The starting design is an 84-residue helical minibinder that sits against a patch of helix and loop near the C-terminus of its target, a bacterial 3-hydroxyanthranilate 3,4-dioxygenase. All structures and binding outcomes described here are computed, not measured.

Target sequence: MLKPLDFQKWIEEHRHLLKPPVGNAQIWQDTDFIVTVVGGPNRRTDYHDDPYEEFFYQMKGDAFLNVMENGKPGRFDLKEGAIFLMPPHVRHSPQRPEAGSVCLVIERTRPEGVKDGFEWYCQKCHSLLHRVEVQLRSIVKDLPPLFEQFYASKALRTCAECGAVHPGKE

Starting binder sequence: GRGEYRRIVQALIDELRALLEEAAALAEEVGLPELKARHQAIQEIYEDIKNSEFLHRLPLQEFVKVIKGAIKVARELIADLRAQ

Here is the predicted structure of the unmutated complex.
Amino acid sequence: MLKPLDFQKWIEEHRHLLKPPVGNAQIWQDTDFIVTVVGGPNRRTDYHDDPYEEFFYQMKGDAFLNVMENGKPGRFDLKEGAIFLMPPHVRHSPQRPEAGSVCLVIERTRPEGVKDGFEWYCQKCHSLLHRVEVQLRSIVKDLPPLFEQFYASKALRTCAECGAVHPGKE
Amino acid sequence: GRGEYRRIVQALIDELRALLEEAAALAEEVGLPELKARHQAIQEIYEDIKNSEFLHRLPLQEFVKVIKGAIKVARELIADLRAQ
Repeated sequence: MLKPLDFQKWIEEHRHLLKPPVGNAQIWQDTDFIVTVVGGPNRRTDYHDDPYEEFFYQMKGDAFLNVMENGKPGRFDLKEGAIFLMPPHVRHSPQRPEAGSVCLVIERTRPEGVKDGFEWYCQKCHSLLHRVEVQLRSIVKDLPPLFEQFYASKALRTCAECGAVHPGKE
Repeated sequence: GRGEYRRIVQALIDELRALLEEAAALAEEVGLPELKARHQAIQEIYEDIKNSEFLHRLPLQEFVKVIKGAIKVARELIADLRAQ
């Protein structure tokens, strides 16, 4: 049985992971809840399609979630102190501009056969450019090769509706 | 099937190539560096479409969408070149 831990002490001991190049640290391994502390700065262009809910508690500093719903961009601010429950399948792109920011993120471990999606949208007309699906076991190992395929392909980054070229990684 | 896939994709690649050849001739005649740079950018997209093993393994509808996007950008360049 795991004992209670001092959360603030844990954060201080792991601050070196809460910034680039790593950006986050998972508290417990091999659990039904994935409990992660996320720092900053970090910006990204991909949108995540999680088959389950994601819980956010913005503990220090401000962040925001870009979302894409029915071809329309939106934004949810995560001001310091805010909590938020992202419904399943809402395409979201977390933006964390502040160094020293701290966010608690809770997700559900994905059962075998239940895949996550990652998508890119035209920045001009918001049409879907590309979607990949993955049995997500390791963010560090599973995502970079898939994302690099999109970043490396100007053809994939070119919008078929309006001709704009997505910047890729940025 | 796979033969149908290849025929549809090749027809679109051929169309894109023809547009790029027309754009090259127009860009040389017009001589504006910005329009030449746009032509070179589309040429890079064409080389990606022609040579990428990853793109050629995409579902047909997805790859067709990619090639048609490049065709659209090529046609827009030709229109801009002709307006000079």

On binder helix 2, E44 forms a salt bridge with target K154, D48 hydrogen-bonds to target S153 and the A155 backbone, and I45 and I49 rest on target A155. On helix 3, F54 and L55 meet target L156. Helix 4 reaches from target L128 and H130 to the loop around target G163. Each mutant is made from the best design so far, called the template.

Next to the starting template, the I45→V mutant is predicted to bind better. The smaller valine keeps this helix 2 position against target K154 and A155 and adds contact with target T158, although binder K65 loses its hydrogen bond to the target L128 backbone. A shorter side chain may let the helix settle closer. V45 is carried forward.

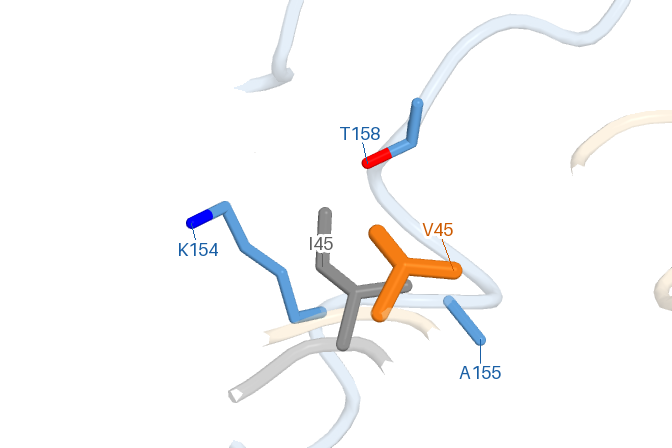
I45→V beside target K154, A155 and T158, with the old side chain in gray, the new one in orange and target residues in blue. Throughout, dashed lines are the polar contacts of just the one model drawn; some don't hold up in repeat predictions, and the text doesn't count them.

The binder bearing L55→I falls far short of the template in predicted binding. L55, on helix 3, rests against target L156, whereas the mutant cannot be placed reliably on the target. Isoleucine is similarly hydrophobic but branches nearer the backbone, so shape probably matters here.

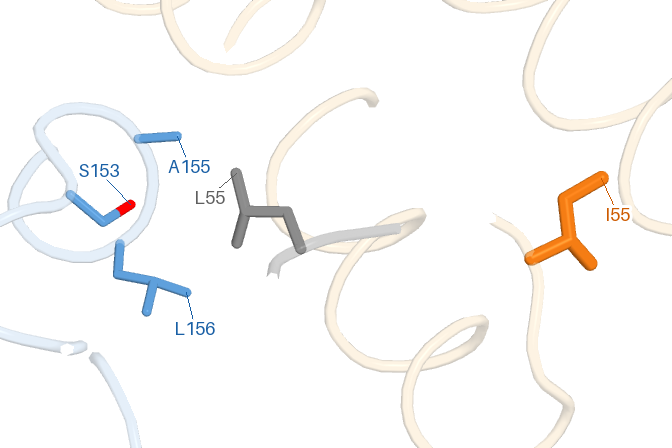
L55→I laid onto the template's pose, with target S153, A155 and L156.

The A41→T mutant is expected to bind far more tightly than the template. A41, on helix 2, only grazes target K154, and threonine extends this light contact to target T158 and V165. It may fill a small gap at the edge of the interface, though such faint contacts do not fully explain so large a gain. T41 joins V45 in the template.

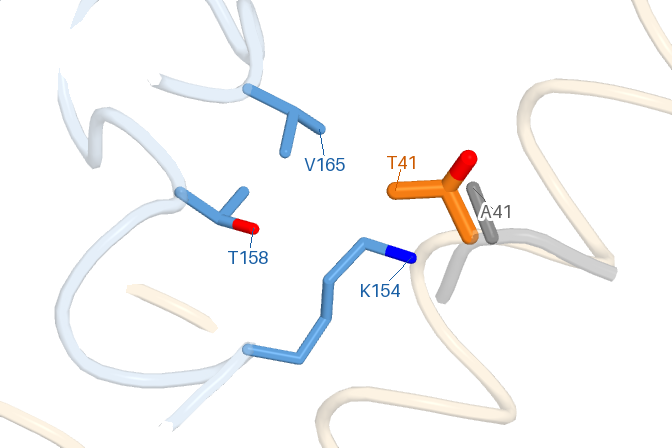
A41→T with target K154, T158 and V165.

Introducing K72→F sharply lowers the modelled affinity. In the template, this helix 4 lysine forms a salt bridge with target E161, while phenylalanine merely brushes target A160, E161 and C162. Binder F54 and V66 gain packing, but V45 loses target T158 and V73 loses target A160. An uncharged ring seems a poor partner for this acidic stretch of loop.

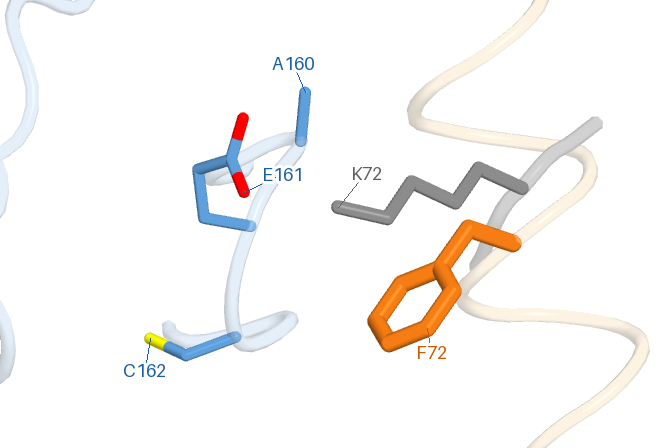
K72→F with target A160, E161 and C162.

Compared with the template, the D48→P mutant is predicted to bind far worse. D48 hydrogen-bonds to target S153 and the backbone of K154 and A155, and no dependable binding mode emerges with proline. Proline cannot make these side-chain bonds and may also distort helix 2.

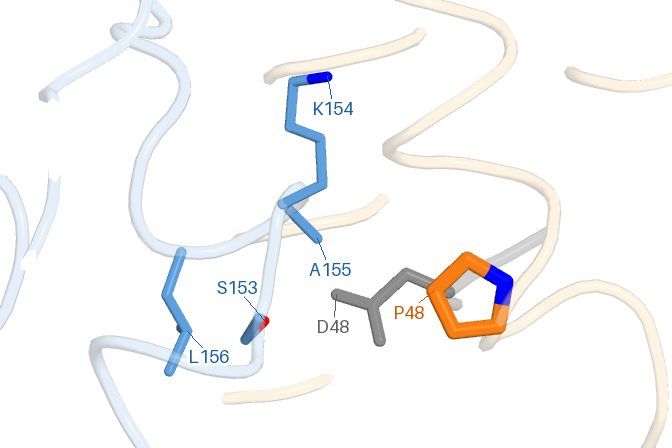
D48→P laid onto the template's pose, with target S153, K154, A155 and L156.

The binder bearing D48→Y also underperforms the template by a wide computed margin, and its placement is uncertain. Tyrosine suits a helix better than proline does, but is probably too bulky to reproduce aspartate's close hydrogen bonds around target S153.

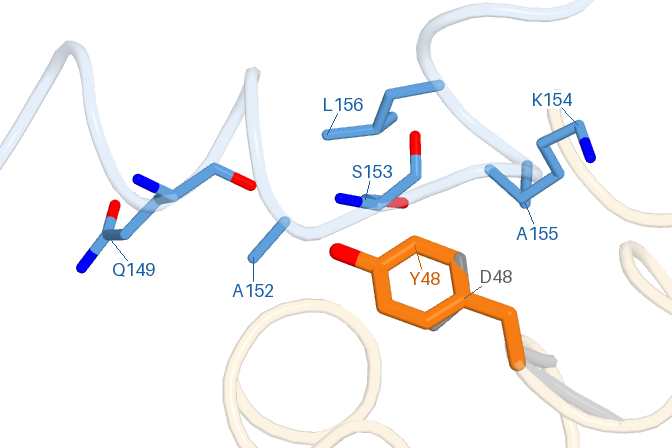
D48→Y laid onto the template's pose, with target Q149 and A152 through L156.

The E44→Q mutant is expected to bind much less tightly than the template. E44, on helix 2, pairs with target K154, and the mutant has no well-defined position on the target. Glutamine keeps nearly the same shape without the negative charge, which points to the salt bridge as the important feature.

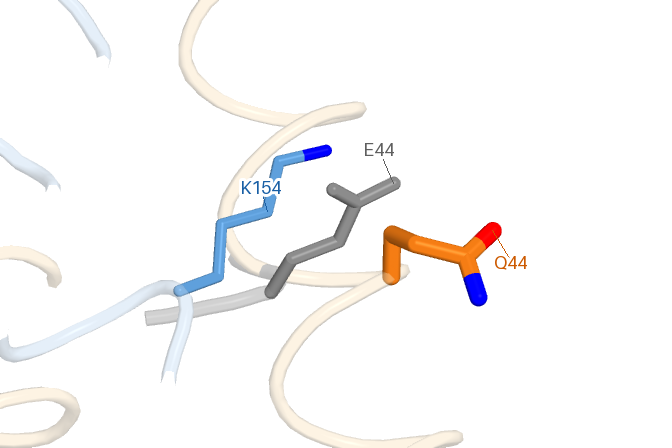
E44→Q with target K154.

Introducing F54→M lowers the predicted affinity. Both side chains lie against target Q149 from helix 3, so the contacts alone do not explain the loss. A flat, rigid ring may offer a better packing surface than a flexible chain.

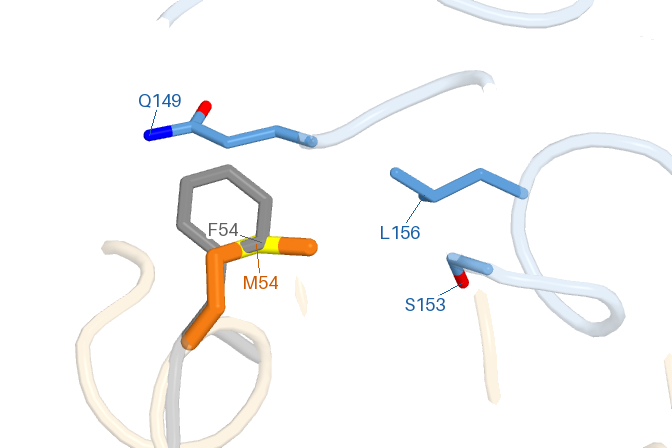
F54→M with target Q149, S153 and L156.

Next to the template, the V73→L mutant is modelled to bind better. Leucine keeps the helix 4 contacts with target A160 and G163, and the neighbouring binder K72 gains a hydrogen bond to the target A160 backbone. Leucine's longer reach and greater preference for helices may improve the fit against this loop. L73 is carried forward with T41 and V45.

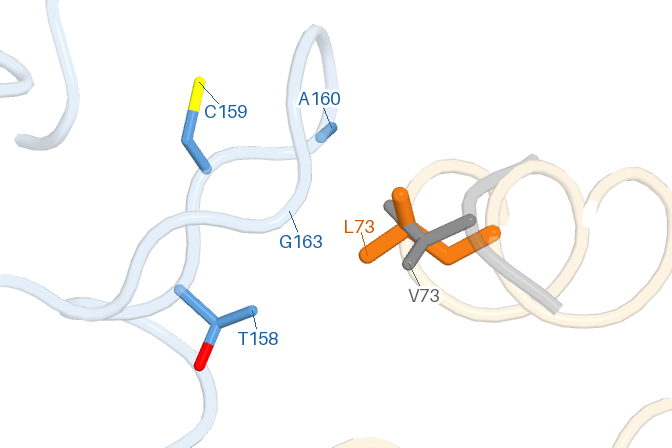
V73→L with target T158, C159, A160 and G163.

The binder bearing L55→K is predicted to perform far below the template. Leucine's packing against target L156 disappears, and lysine finds no lasting partner. Binder L58 takes up contact with L156 and binder E62 hydrogen-bonds to target H130, while F54 leaves target Q149. A charged side chain appears ill suited to this nonpolar spot, and the new contacts do not compensate.

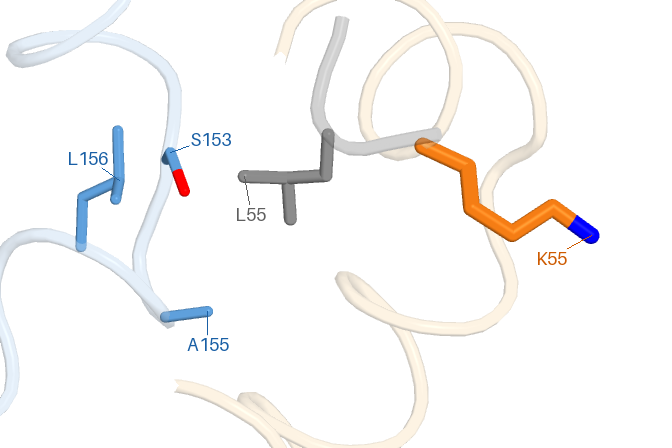
L55→K with target S153, A155 and L156.

The A24→G mutant is expected to bind about as well as the template. Neither residue at this helix 1 position makes sustained contact with the target, which is consistent with the neutral result. The template keeps A24.

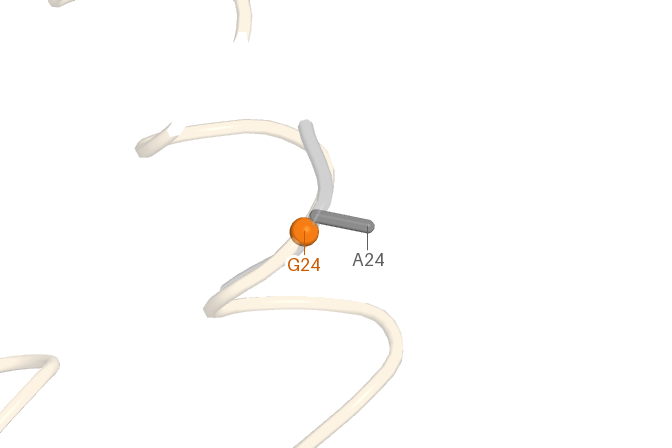
A24→G, with no target residue near enough to be drawn.

Introducing V66→W greatly reduces the computed affinity. V66, on helix 4, lightly contacts target A155 and L156, and the tryptophan mutant yields no trustworthy arrangement of the complex. The space beside valine is probably too small for an indole ring.

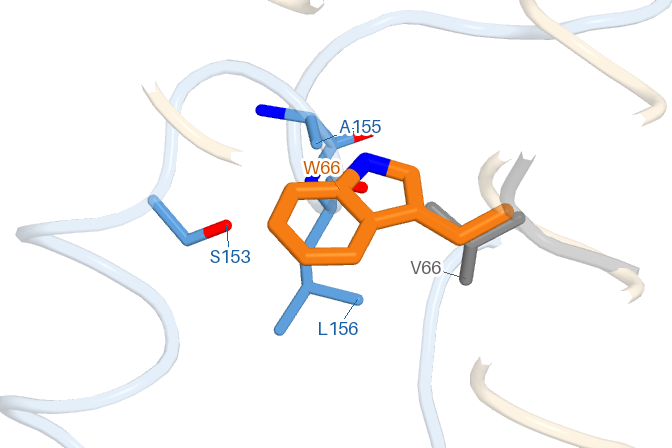
V66→W laid onto the template's pose, with target S153, A155 and L156.

Relative to the template, the D48→G mutant is predicted to bind far worse. Glycine retains none of aspartate's contacts with target S153, K154 and A155, and binder E44 replaces V45 in packing against K154. Glycine may also loosen the helix, but the similar results with proline and tyrosine suggest that the lost hydrogen bonds are the common cause.

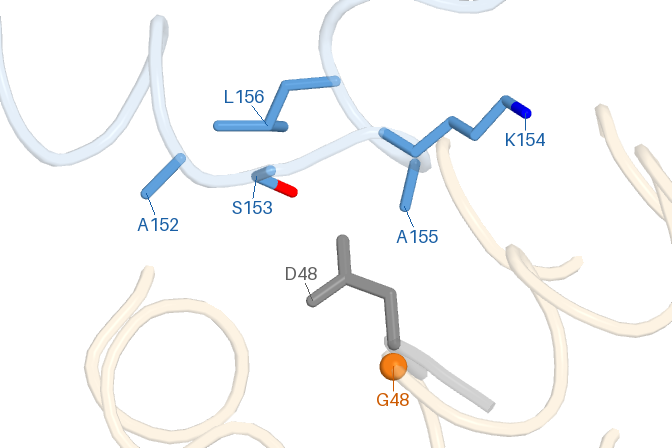
D48→G with target A152 through L156.

The binder bearing A27→L performs much like the template in the predictions. This helix 1 position has no persistent target contact with either side chain, so the added bulk appears to contribute nothing to the interface. The substitution is not kept.

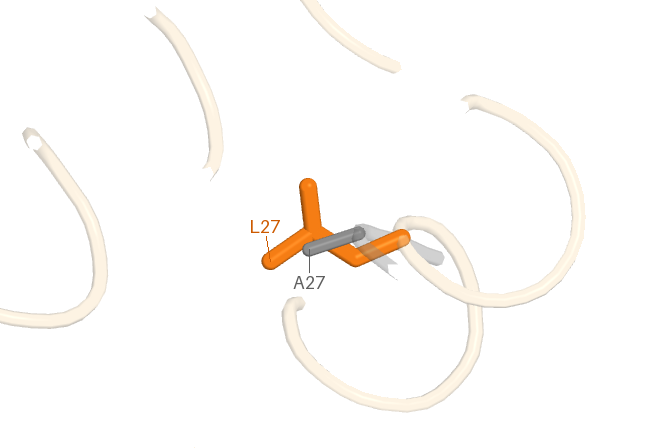
A27→L, with no target residue close enough to appear.

The V64→A mutant is expected to bind roughly as tightly as the template. Although helix 4 forms part of the interface, neither valine nor alanine at this position engages the target steadily. V64 stays.

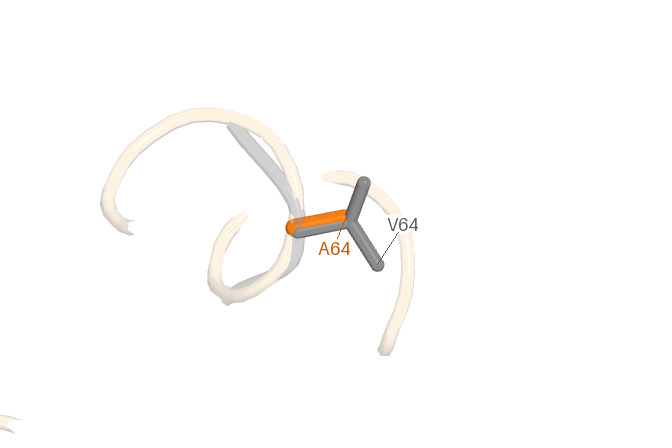
V64→A, with no target residue within drawing range.

Introducing L55→M lowers the modelled affinity. Methionine keeps the contact with target L156 and adds target A155, and binder F54 also comes to rest on L156, so the contacts do not account for the decline. Together with the isoleucine and lysine mutants, this suggests a preference for leucine's particular shape as well as its nonpolar character.

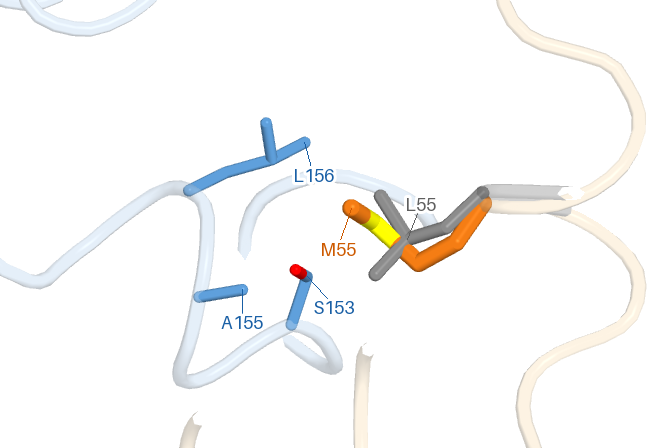
L55→M with target S153, A155 and L156.

Next to the template, the L35→F mutant is predicted to bind about equally well. Neither side chain at this helix 2 position maintains contact with the target, and the template is unchanged.

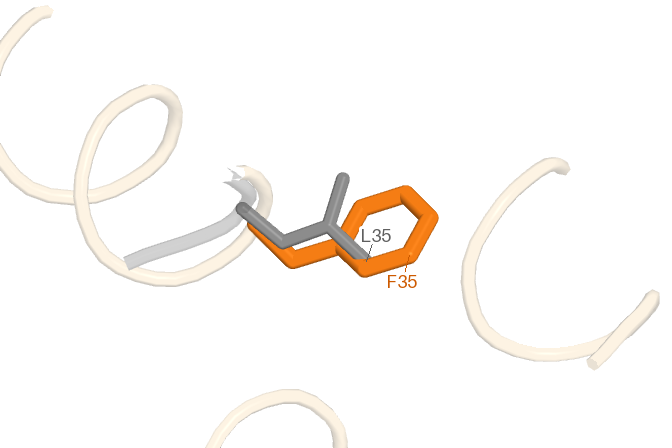
L35→F, with no target residue near enough to be shown.

The best design overall is A41→T + I45→V + V73→L. It has a confidently modelled interface and is predicted to bind far better than the starting design.

Final binder sequence: GRGEYRRIVQALIDELRALLEEAAALAEEVGLPELKARHQTIQEVYEDIKNSEFLHRLPLQEFVKVIKGAIKLARELIADLRAQ

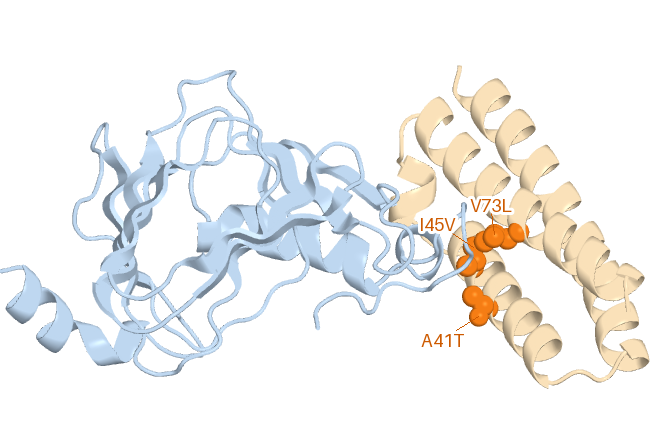
The whole final complex, with the target in pale blue, the binder in pale orange and the side chains of binder T41, V45 and L73 as orange spheres.

For this target, the predictions favor a binder that fits closely around target S153 to L156 and reaches the loop beyond. Binder helix 2 supplies the polar anchors: a negative charge at 44 for target K154, and aspartate at 48 for target S153 and the adjoining backbone. Beside them, compact branched side chains are preferred, threonine at 41 and valine at 45, while I49 covers target A155. On helix 3, the favored residues are phenylalanine at 54 against target Q149 and leucine at 55 against target L156. On helix 4, they are lysine at 72 for polar contact with target E161 or the A160 backbone, and leucine at 73 against target A160 and G163.

The predictions argue against neutralizing binder E44, replacing D48, or placing a large aromatic ring at 66 or 72. They also disfavor lysine at 55 and even the conservative hydrophobic substitutions tried at 54 and 55. The substitutions at binder positions 24, 27, 35 and 64, outside the contact surface, leave predicted binding about where it is.